# Side-chain replacements in an antibody against a Campylobacter DUF4375 protein

The target was a DUF4375 domain-containing protein from Campylobacter.

Target sequence: MTDLKIEKNFLPWIYYWIKEASDIKQQKMHWLNEDNIDGGVSSYVELMCSLFDDLNFDDFVENTVSTLGFSDELINSLHDFRDELRNYIAEDDNDDEAIIKDPNWQIVVKKAQNVIVTWNKYKQVSKNNQNLQ

Starting antibody Fv, numbered sequentially along each chain: VH: QVQLQESGPGLVKPSETLSLTCAVSGYSISSGYYWGWIRQPPGKGLEWIGSIYHEEFTYYNPSLKSRVTISVDTSKNQFSLKLSSVTAADTAVYYCAGQHILDFTILNWGQGTLVTVSS VL: QSVLTQPPSVSAAPGQKVTISCSGSSSNIGRFSMSWYQQLPGTAPKLLIYDDDERLSGIPDRFSGSKSGTSATLGITGLQTGDEADYYCGTVDSSPEQVFGGGTKLEIK

In silico complex, binder last:
């Protein structure tokens, strides 16, 4: 039986996890099941494993992004976020509520938010430039 | 400026291979798009067949994966679809498409070409 | 059957408004941004809305999109006879693949 699996560097999945890292309300919804309107279930550990183990996020940041024609602003924000995320140390990886409340995690959240801003700016510009009708 | 144009036989016999080519103009096929194929049986909805990025990264509809090959010819600025072992159920309008690298959104559609599978 | 569920048809008079729903799951609409496509009779589809609610350049503001949970809605106000078309929602599914709704035929009566 072949399981469904994520292809390396699949960009919609990379964006999804960065968006979750950027959004405390979404983390509360998915990690803590608070007001969960979309049925998603995840955790800090799932975010870390998905980005670094499943999606090869280090390789994406170091190698793949330079081949995609991204703006320097977006590339730099991705590096900053990856570095901050890698440097974060949770006291207990399984205590999602404590992680969400950790001031050091808020630094990671702000870096993720900057990626989302620069990513969406690049996407909007490139879609408008490519629109022929 | 980006234009997509399908070409290929409009009639294919059962059990044979359907082969289509999409010519890309106004944009380099090596640049940052996923290049895809979507089909629509007459009077029915849209079905994604598959997409390719850089000759290496292919994504196929699981229901068609065993019969589908998508490839790129960078020297001609074209990409192609081969669908093997066709039946009447494969009769459809076939669209080629350009999809945004970041989210798979279909930005550009070809005009479509009808392929009929019939004896 | 389609991965995303849309009503088969809706109808309204010129000048009125309609909404077209699209229902999915946590593996698609709940995770990924979605788009709306318009297919006028005898033509290829074209993109109207991306990122749930962003209009493509040149699309009038009487077209709008929204998403909540695993459901999305296309709204069209000030209906014109030229709006008569099939409308498809589309997004990524986590498998990964491009998936579409079954389409909604808008009739202007």
């Amino acid at each position: 039986m072949t399981d469904l699996k994520i292809e390396k560097n699949f960009l919609p999945w990379i964006y999804y996890w960065i968006k979750e890292a950027s959004d405390i309300k979404q983390q509360k919804m998915h990690w803590l099941n608070e007001d969960n309107i979309d049925g998603g279930v995840s955790s800090y550990v799932e975010l870390m494993c998905s980005l670094f183990d499943d999606l090869n996020f280090d390789d994406f940041v170091e190698n793949t992004v330079s081949t995609l024609g991204f703006s320097d602003e977006l590339i730099n924000s991705l590096h900053d976020f990856r570095d901050e995320l890698r440097n974060y140390i949770a006291e207990d990886d399984n205590d999602d509520e404590a992680i969400i409340k950790d001031p050091n995690w808020q630094i990671v959240v702000k870096k993720a938010q900057n990626v989302i801003v620069t990513w969406n700016k690049y996407k909007q510009v490139s879609k408008n430039n490519q629109n022929l009708q | 400026q980006v234009q997509l144009q399908e070409s290929g036989p409009g009639l294919v016999k059962p059990s044979e291979t359907l082969s289509l080519t999409c010519a890309v103009s106004g944009y380099s096929i090596s640049s940052g798009y996923y290049w895809g194929w979507i089909r629509q049986p007459p009077g029915k909805g849209l079905e994604w067949i598959g997409s390719i990025y850089h000759e290496e990264f292919t994504y196929y509809n699981p229901s068609l994966k065993s019969r589908v090959t998508i490839s790129v010819d960078t020297s001609k600025n074209q990409f192609s679809l081969k669908l093997s072992s066709v039946t009447a159920a494969d009769t459809a309008v076939y669209y080629c498409a350009g999809q945004h690298i970041l989210d798979f959104t279909i930005l550009n559609w070809g005009q479509g070409t009808l392929v009929t599978v019939s004896s | 059957q389609s991965v995303l569920t849309q009503p088969p048809s809706v109808s309204a008079a010129p000048g009125q408004k309609v909404t077209i729903s699209c229902s999915g799951s946590s593996s698609n609409i709940g995770r990924f941004s979605m788009s709306w496509y318009q297919q006028l009779p005898g033509t290829a589809p074209k993109l109207l809305i991306y990122d749930d609610d962003e209009r493509l350049s040149g699309i009038p503001d009487r077209f709008s999109g929204s998403k909540s949970g695993t459901s999305a809605t296309l709204g069209i106000t000030g209906l014109q006879t030229g709006d008569e078309a099939d409308y498809y929602c589309g997004t990524v599914d986590s498998s990964p693949e491009q998936v579409f709704g079954g389409g909604t035929k808008l009739e202007i009566k």

All structures and binding outcomes were estimated by computation, and none was measured.

## Heavy-chain Y to F at position 27, light-chain S to Y at position 95

Heavy-chain Y27, in CDR-H1, lay against target Q130, while light-chain S95, in CDR-L3, had no stable contact. When the pair was examined, predicted binding was essentially unaffected, and the starting design remained the reference. F27 still met Q130, suggesting that the hydroxyl was dispensable, and Y95 only grazed target L4 and K5.

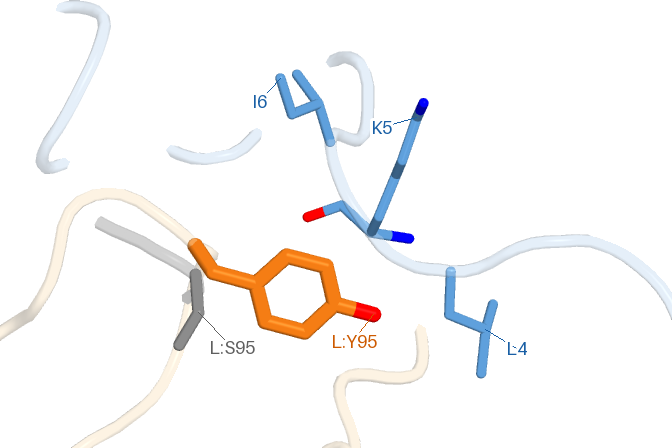
Light-chain S to Y at position 95 near target L4, K5 and I6, with the old side chain gray, the new one orange and target residues blue. These views use one predicted model apiece and draw its polar contacts as dashes; only those that persist from model to model count as bonds in the text.

## Heavy-chain H to D at position 100

H100, in CDR-H3, rested against target K123 and K127 and hydrogen-bonded to target S126. Scoring the replacement suggested better binding, and this mutant became the reference. D100 gave up the K123 and S126 contacts but formed a salt bridge with K127. A carboxylate probably suited this lysine-bearing helix better than a largely neutral imidazole.

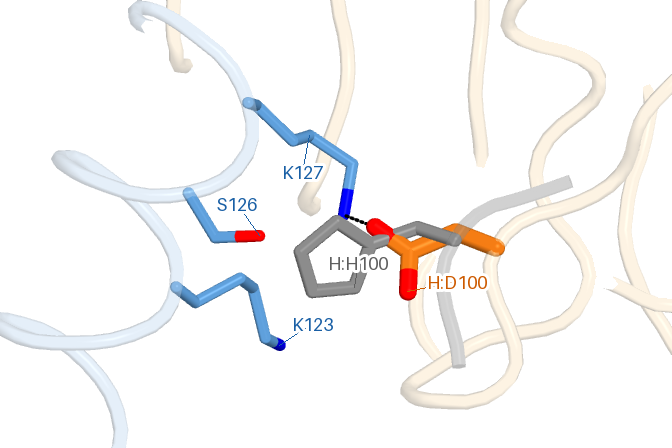
Heavy-chain H to D at position 100, with target K123, S126 and K127.

## Heavy-chain Y to V at position 33 and Y to L at position 34

In CDR-H1, Y33 contacted and hydrogen-bonded to target Q130, and Y34 brushed target F10. Were the binder to take on both replacements, the predicted result would be little change in binding, so neither was kept. V33 touched Q130 without a hydrogen bond, and L34 had no stable partner. New packing by heavy-chain Y53 and F57 may have compensated.

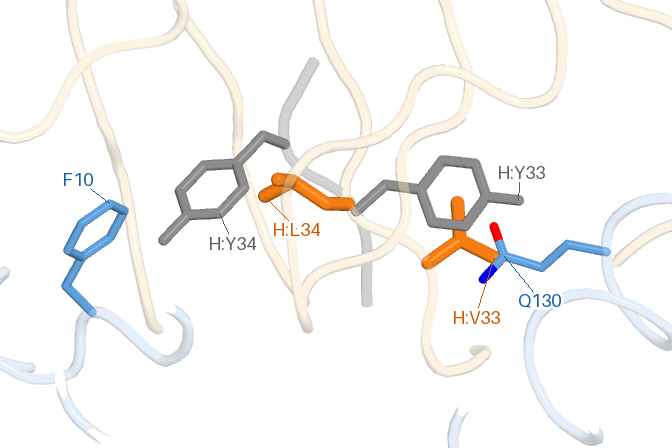
Heavy-chain Y to V at position 33 and Y to L at position 34, with target F10 and Q130.

## Light-chain E to R at position 54 and L to F at position 56

These CDR-L2 residues made only glancing contacts, E54 with target Q124 and L56 with target K127 and N128. On examination, predicted binding was diminished, and the reference stood. R54 settled against Q124 and F56 against target L132, so the contacts did not explain the loss. Reversing a negative charge near the target's lysines may have contributed.

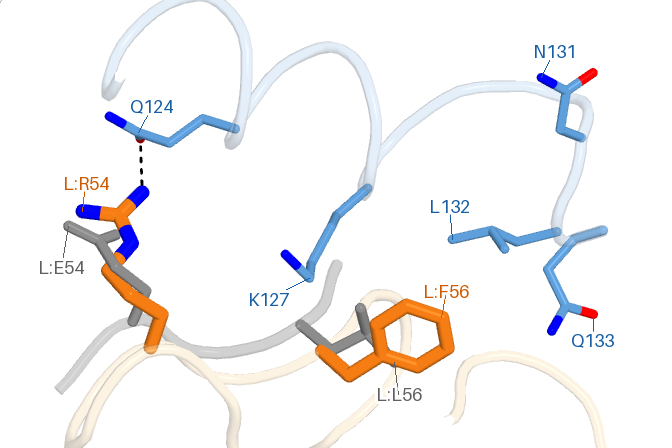
Light-chain E to R at position 54 and L to F at position 56, with target Q124, K127, N131 and L132.

## Light-chain E to S at position 97

E97, in CDR-L3, had no lasting contact with the target. Scoring suggested unchanged binding, and the mutant was set aside. S97 was equally unengaged, which probably explained why removing the charge mattered so little.

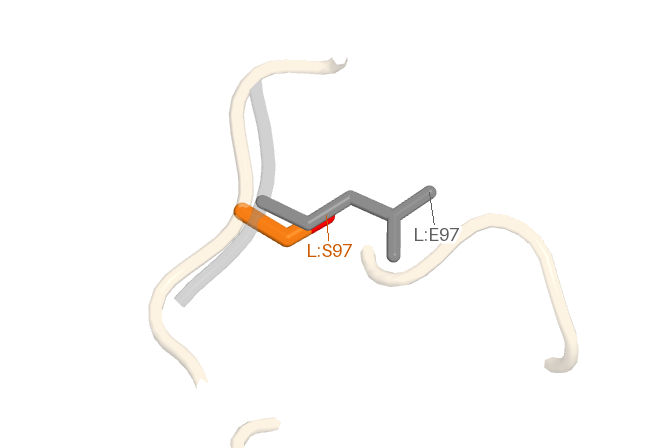
Light-chain E to S at position 97, with no target residue near enough to draw.

## Heavy-chain Y to N at position 34, light-chain Y to L at position 50

Heavy-chain Y34 grazed target F10, and the light-chain framework residue Y50 lay against target K127. Taking on both replacements was predicted to bring a large loss of binding, and neither was retained. N34 had no stable contact, while L50 still touched K127. The binder shifted, however, and heavy-chain D100 lost its salt bridge to K127. That disruption was a likely cause, though it could not be assigned to either replacement alone.

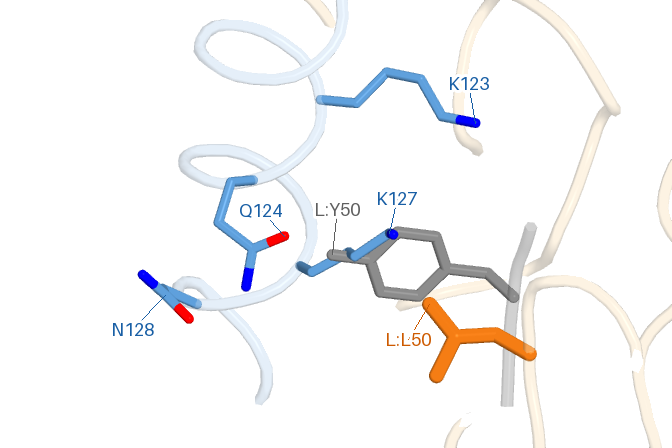
Light-chain Y to L at position 50, with target K123, Q124, K127 and N128.

## Heavy-chain I to G at position 101, light-chain S to M at position 57

Heavy-chain I101, in CDR-H3, pressed against target L11, and the backbone of light-chain S57, in CDR-L2, hydrogen-bonded to target N128. When this mutant was examined, modelled binding was diminished, leaving the reference in place. G101 scarcely reached L11, and M57 touched N128 without the hydrogen bond. Lost hydrophobic contact and a more flexible CDR-H3 were plausible costs, although the methionine may also have contributed.

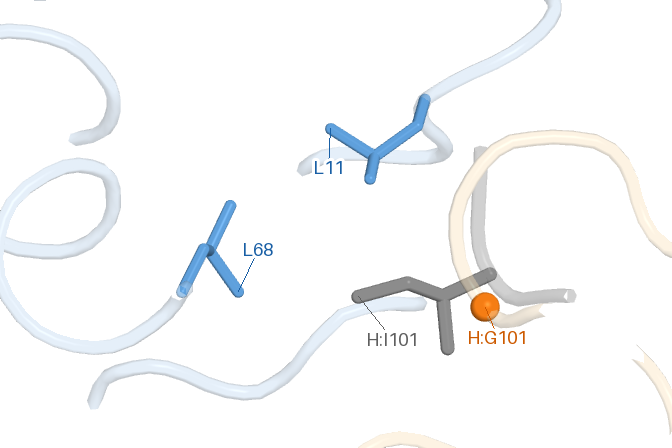
Heavy-chain I to G at position 101, with target L11 and L68.

## Light-chain D to T at position 51 and S to N at position 94

D51, in CDR-L2, formed a salt bridge with target K123. S94, in CDR-L3, lay against target W13 and hydrogen-bonded to it through the backbone. Scoring suggested much poorer binding, and the mutant was dropped. T51 only skimmed target K123 and K127, and N94 met W13 without the hydrogen bond. Depriving K123 of its counter-charge seemed the likelier cause, but neither replacement was tested alone.

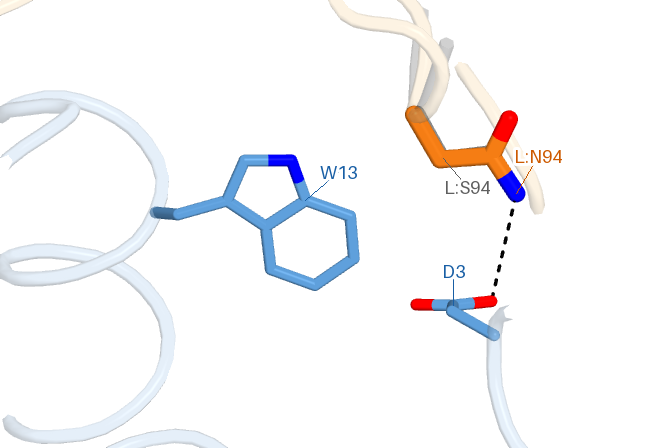
Light-chain S to N at position 94, with target D3 and W13.

## Light-chain Y to F at position 50 and S to K at position 94

Y50 flanked target K127, and S94 engaged target W13. Were the binder to adopt both replacements, the expected result would be a loss of binding, so the reference was kept. F50 and K94 preserved those contacts, including the backbone hydrogen bond, leaving the loss without a clear explanation. The missing hydroxyl or the added positive charge could have been responsible.

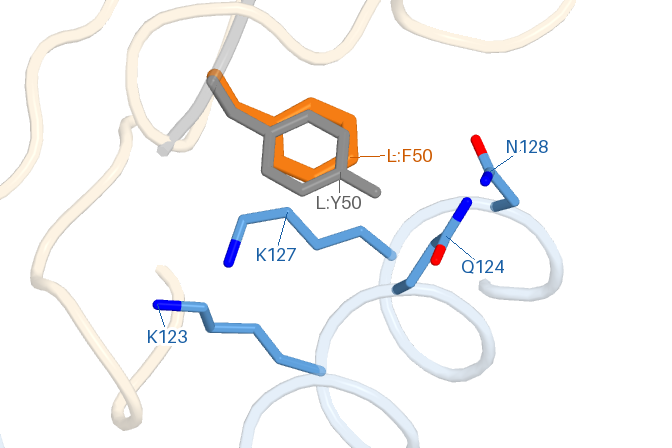
Light-chain Y to F at position 50, with target K123, Q124, K127 and N128.

## Heavy-chain D to W at position 100 and D to G at position 103

Both CDR-H3 aspartates formed salt bridges with target K127. Examined together, the replacements diminished predicted binding and were not carried forward. The binder moved, with W100 reaching target K123, K127 and L132 and hydrogen-bonding to S126, while G103 merely brushed target P12. The broad indole surface apparently could not repay the loss of charge pairing.

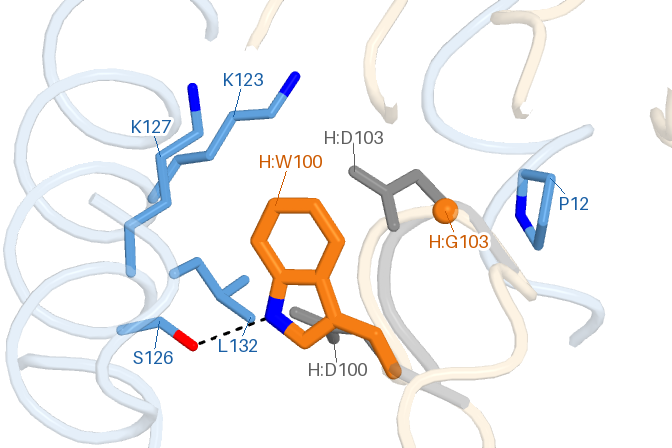
Heavy-chain D to W at position 100 and D to G at position 103, with target P12, K123, S126, K127 and L132.

## Heavy-chain D to L at position 100, light-chain L to Y at position 56

Heavy-chain D100 paired with target K127, and light-chain L56 lightly touched target K127 and N128. Scoring pointed to far poorer binding, and the reference stood. L100 still touched K127 but could not balance its charge, and heavy-chain D103 also lost its salt bridge. These losses probably outweighed the packing and hydrogen bond that Y56 gained with target N131.

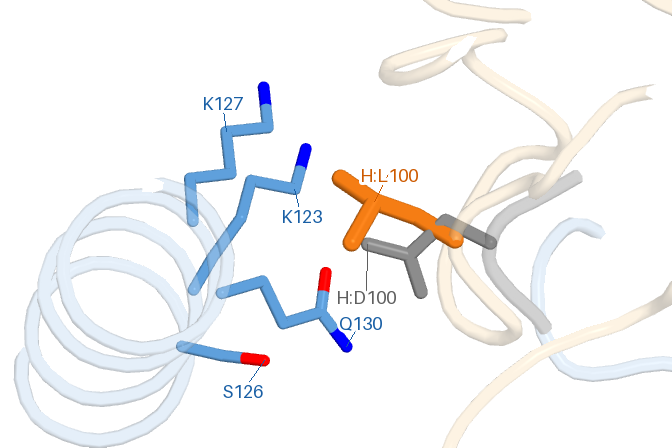
Heavy-chain D to L at position 100, with target K123, S126, K127 and Q130.

## Heavy-chain D to Y at position 100

Here D100, the partner of target K127, was replaced alone. With tyrosine in its place, the predicted result was a large loss of binding, and the mutant was discarded. Y100 contacted target K123, S126 and Q130 and hydrogen-bonded to S126 and the K123 backbone. Yet the binder was displaced, and K127 lost its salt bridges to heavy-chain positions 100 and 103. Charge complementarity appeared to matter more here than added contact.

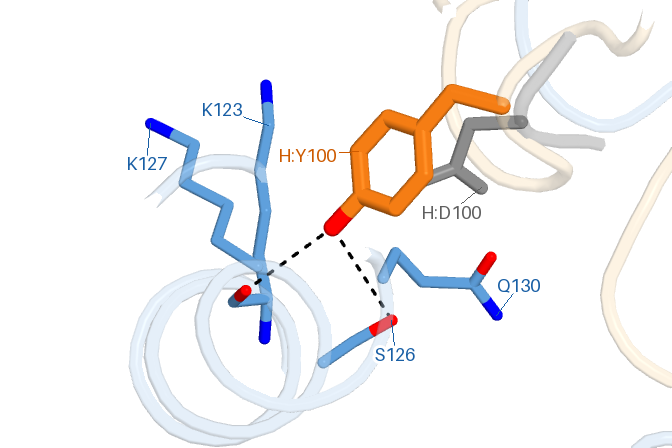
Heavy-chain D to Y at position 100, with target K123, S126, K127 and Q130.

## Heavy-chain L to Y at position 102, light-chain E to S at position 97

Heavy-chain L102, in CDR-H3, sat among target F70, W119, Y122 and K123, whereas light-chain E97 had no steady partner. When the pair was examined, predicted binding was enhanced, and both replacements entered the reference. Y102 kept the leucine's contacts, reached target S126 and made a backbone hydrogen bond to W119. Nearby, heavy-chain D100 gained a hydrogen bond to S126. Because S97 remained unengaged and had been neutral alone, the gain probably came from the tyrosine filling an aromatic pocket more fully.

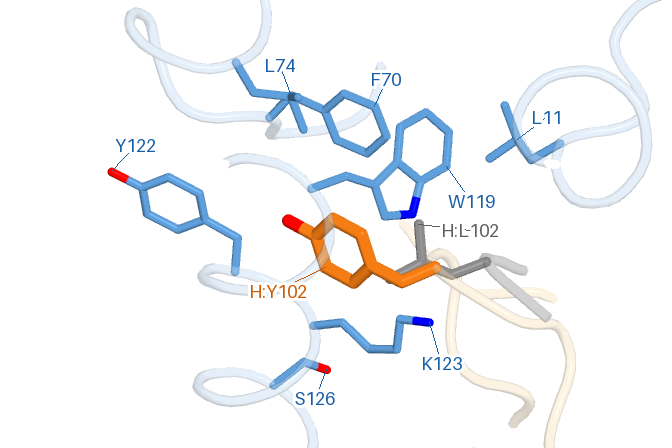
Heavy-chain L to Y at position 102, with target F70, W119, Y122, K123 and S126.

## Heavy-chain Y to H at position 27, light-chain G to A at position 30

In this reference, heavy-chain Y27 had no persistent contact, and light-chain G30, in CDR-L1, grazed target D38. Scoring suggested poorer binding, so neither replacement was kept. H27 remained unengaged and A30 rested on D38. In the heavy chain, I101 lost its packing against target L11 and Y102 its hydrogen bond to target W119. Poorer seating of CDR-H3 may have been the cost, though its cause was unclear.

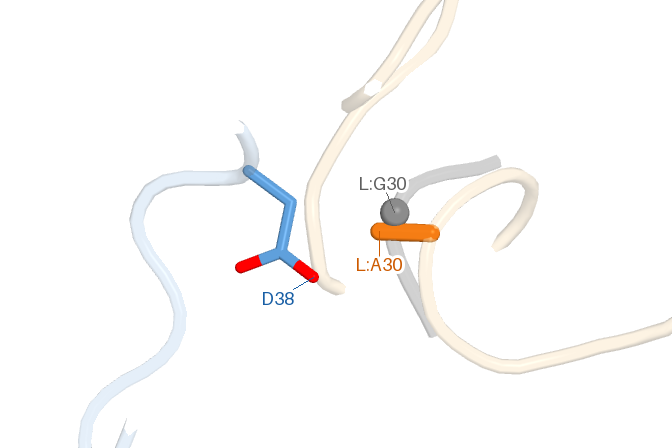
Light-chain G to A at position 30, with target D38.

## Heavy-chain F to W at position 104, light-chain S to G at position 94

Heavy-chain F104, in CDR-H3, lay against target F10, and light-chain S94 now only brushed target W13. Were the binder to take on both replacements, the computed result would be an improvement in binding, and the mutant accordingly became the reference. W104 maintained the F10 contact, and the G94 backbone hydrogen-bonded to W13, although heavy-chain Y102 lost its hydrogen bond to target W119. The larger ring may have covered F10 better, or glycine may have let CDR-L3 approach W13, but the effects were not separated.

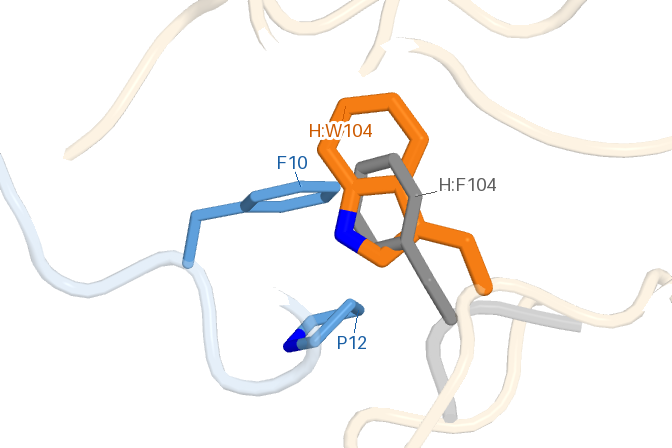
Heavy-chain F to W at position 104, with target F10 and P12.

## Light-chain F to E at position 32 and S to T at position 57

F32, in CDR-L1, nestled against target F10, P12 and W13, and the S57 backbone hydrogen-bonded to target N131. On examination, predicted binding was diminished, and the reference was retained. E32 hydrogen-bonded to W13 but lost the ring's packing, while T57 kept its backbone bond and added a hydrogen bond to target N128. Placing a carboxylate on a nonpolar patch was the more likely liability.

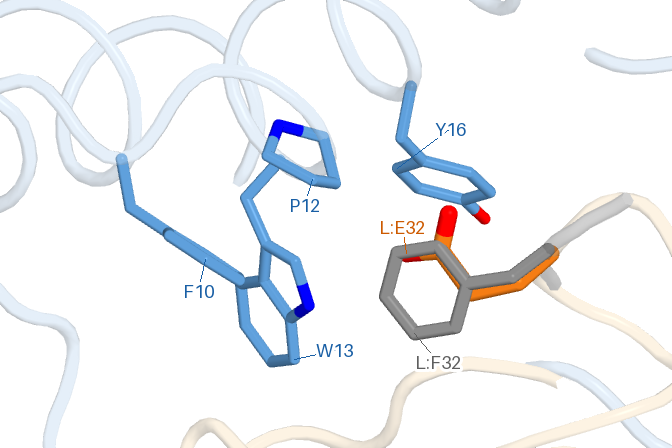
Light-chain F to E at position 32, with target F10, P12, W13 and Y16.

## The resulting design and what the predictions favored

The best design carried heavy-chain D100, Y102 and W104 with light-chain G94 and S97. It was predicted to bind far better than the starting antibody, and its interface was modelled with confidence.

Final sequence: VH: QVQLQESGPGLVKPSETLSLTCAVSGYSISSGYYWGWIRQPPGKGLEWIGSIYHEEFTYYNPSLKSRVTISVDTSKNQFSLKLSSVTAADTAVYYCAGQDIYDWTILNWGQGTLVTVSS VL: QSVLTQPPSVSAAPGQKVTISCSGSSSNIGRFSMSWYQQLPGTAPKLLIYDDDERLSGIPDRFSGSKSGTSATLGITGLQTGDEADYYCGTVDGSPSQVFGGGTKLEIK

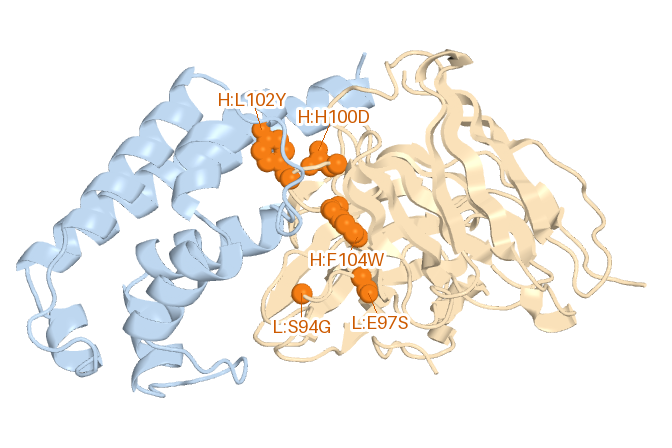
The whole final complex, with the target pale blue, the binder pale orange and the side chains that differ from the start as orange spheres.

The predictions most clearly favored acidic side chains facing the target's helical lysines. Heavy-chain D100 and D103 paired with target K127, with light-chain Y50 alongside, and light-chain D51 paired with target K123. The adjoining target pocket of F70, W119 and Y122 appeared to prefer tyrosine to leucine at heavy-chain position 102.

The target stretch from F10 to W13 favored nonpolar cover, supplied by heavy-chain I101 and W104 and light-chain F32, together with a backbone hydrogen bond from light-chain G94. W104 and G94 were supported only as a pair. Heavy-chain position 33 and light-chain positions 95 and 97 tolerated the replacements tried.

The predictions argued against trading the lysine-facing aspartates for neutral residues, even bulky ones that added contacts. They also disfavored mutants that altered light-chain Y50 or removed hydrophobic packing at heavy-chain I101 or light-chain F32, although each of these carried a second replacement. Extra contacts from CDR-L2 did not rescue predicted binding when charge pairing or nonpolar cover was lost.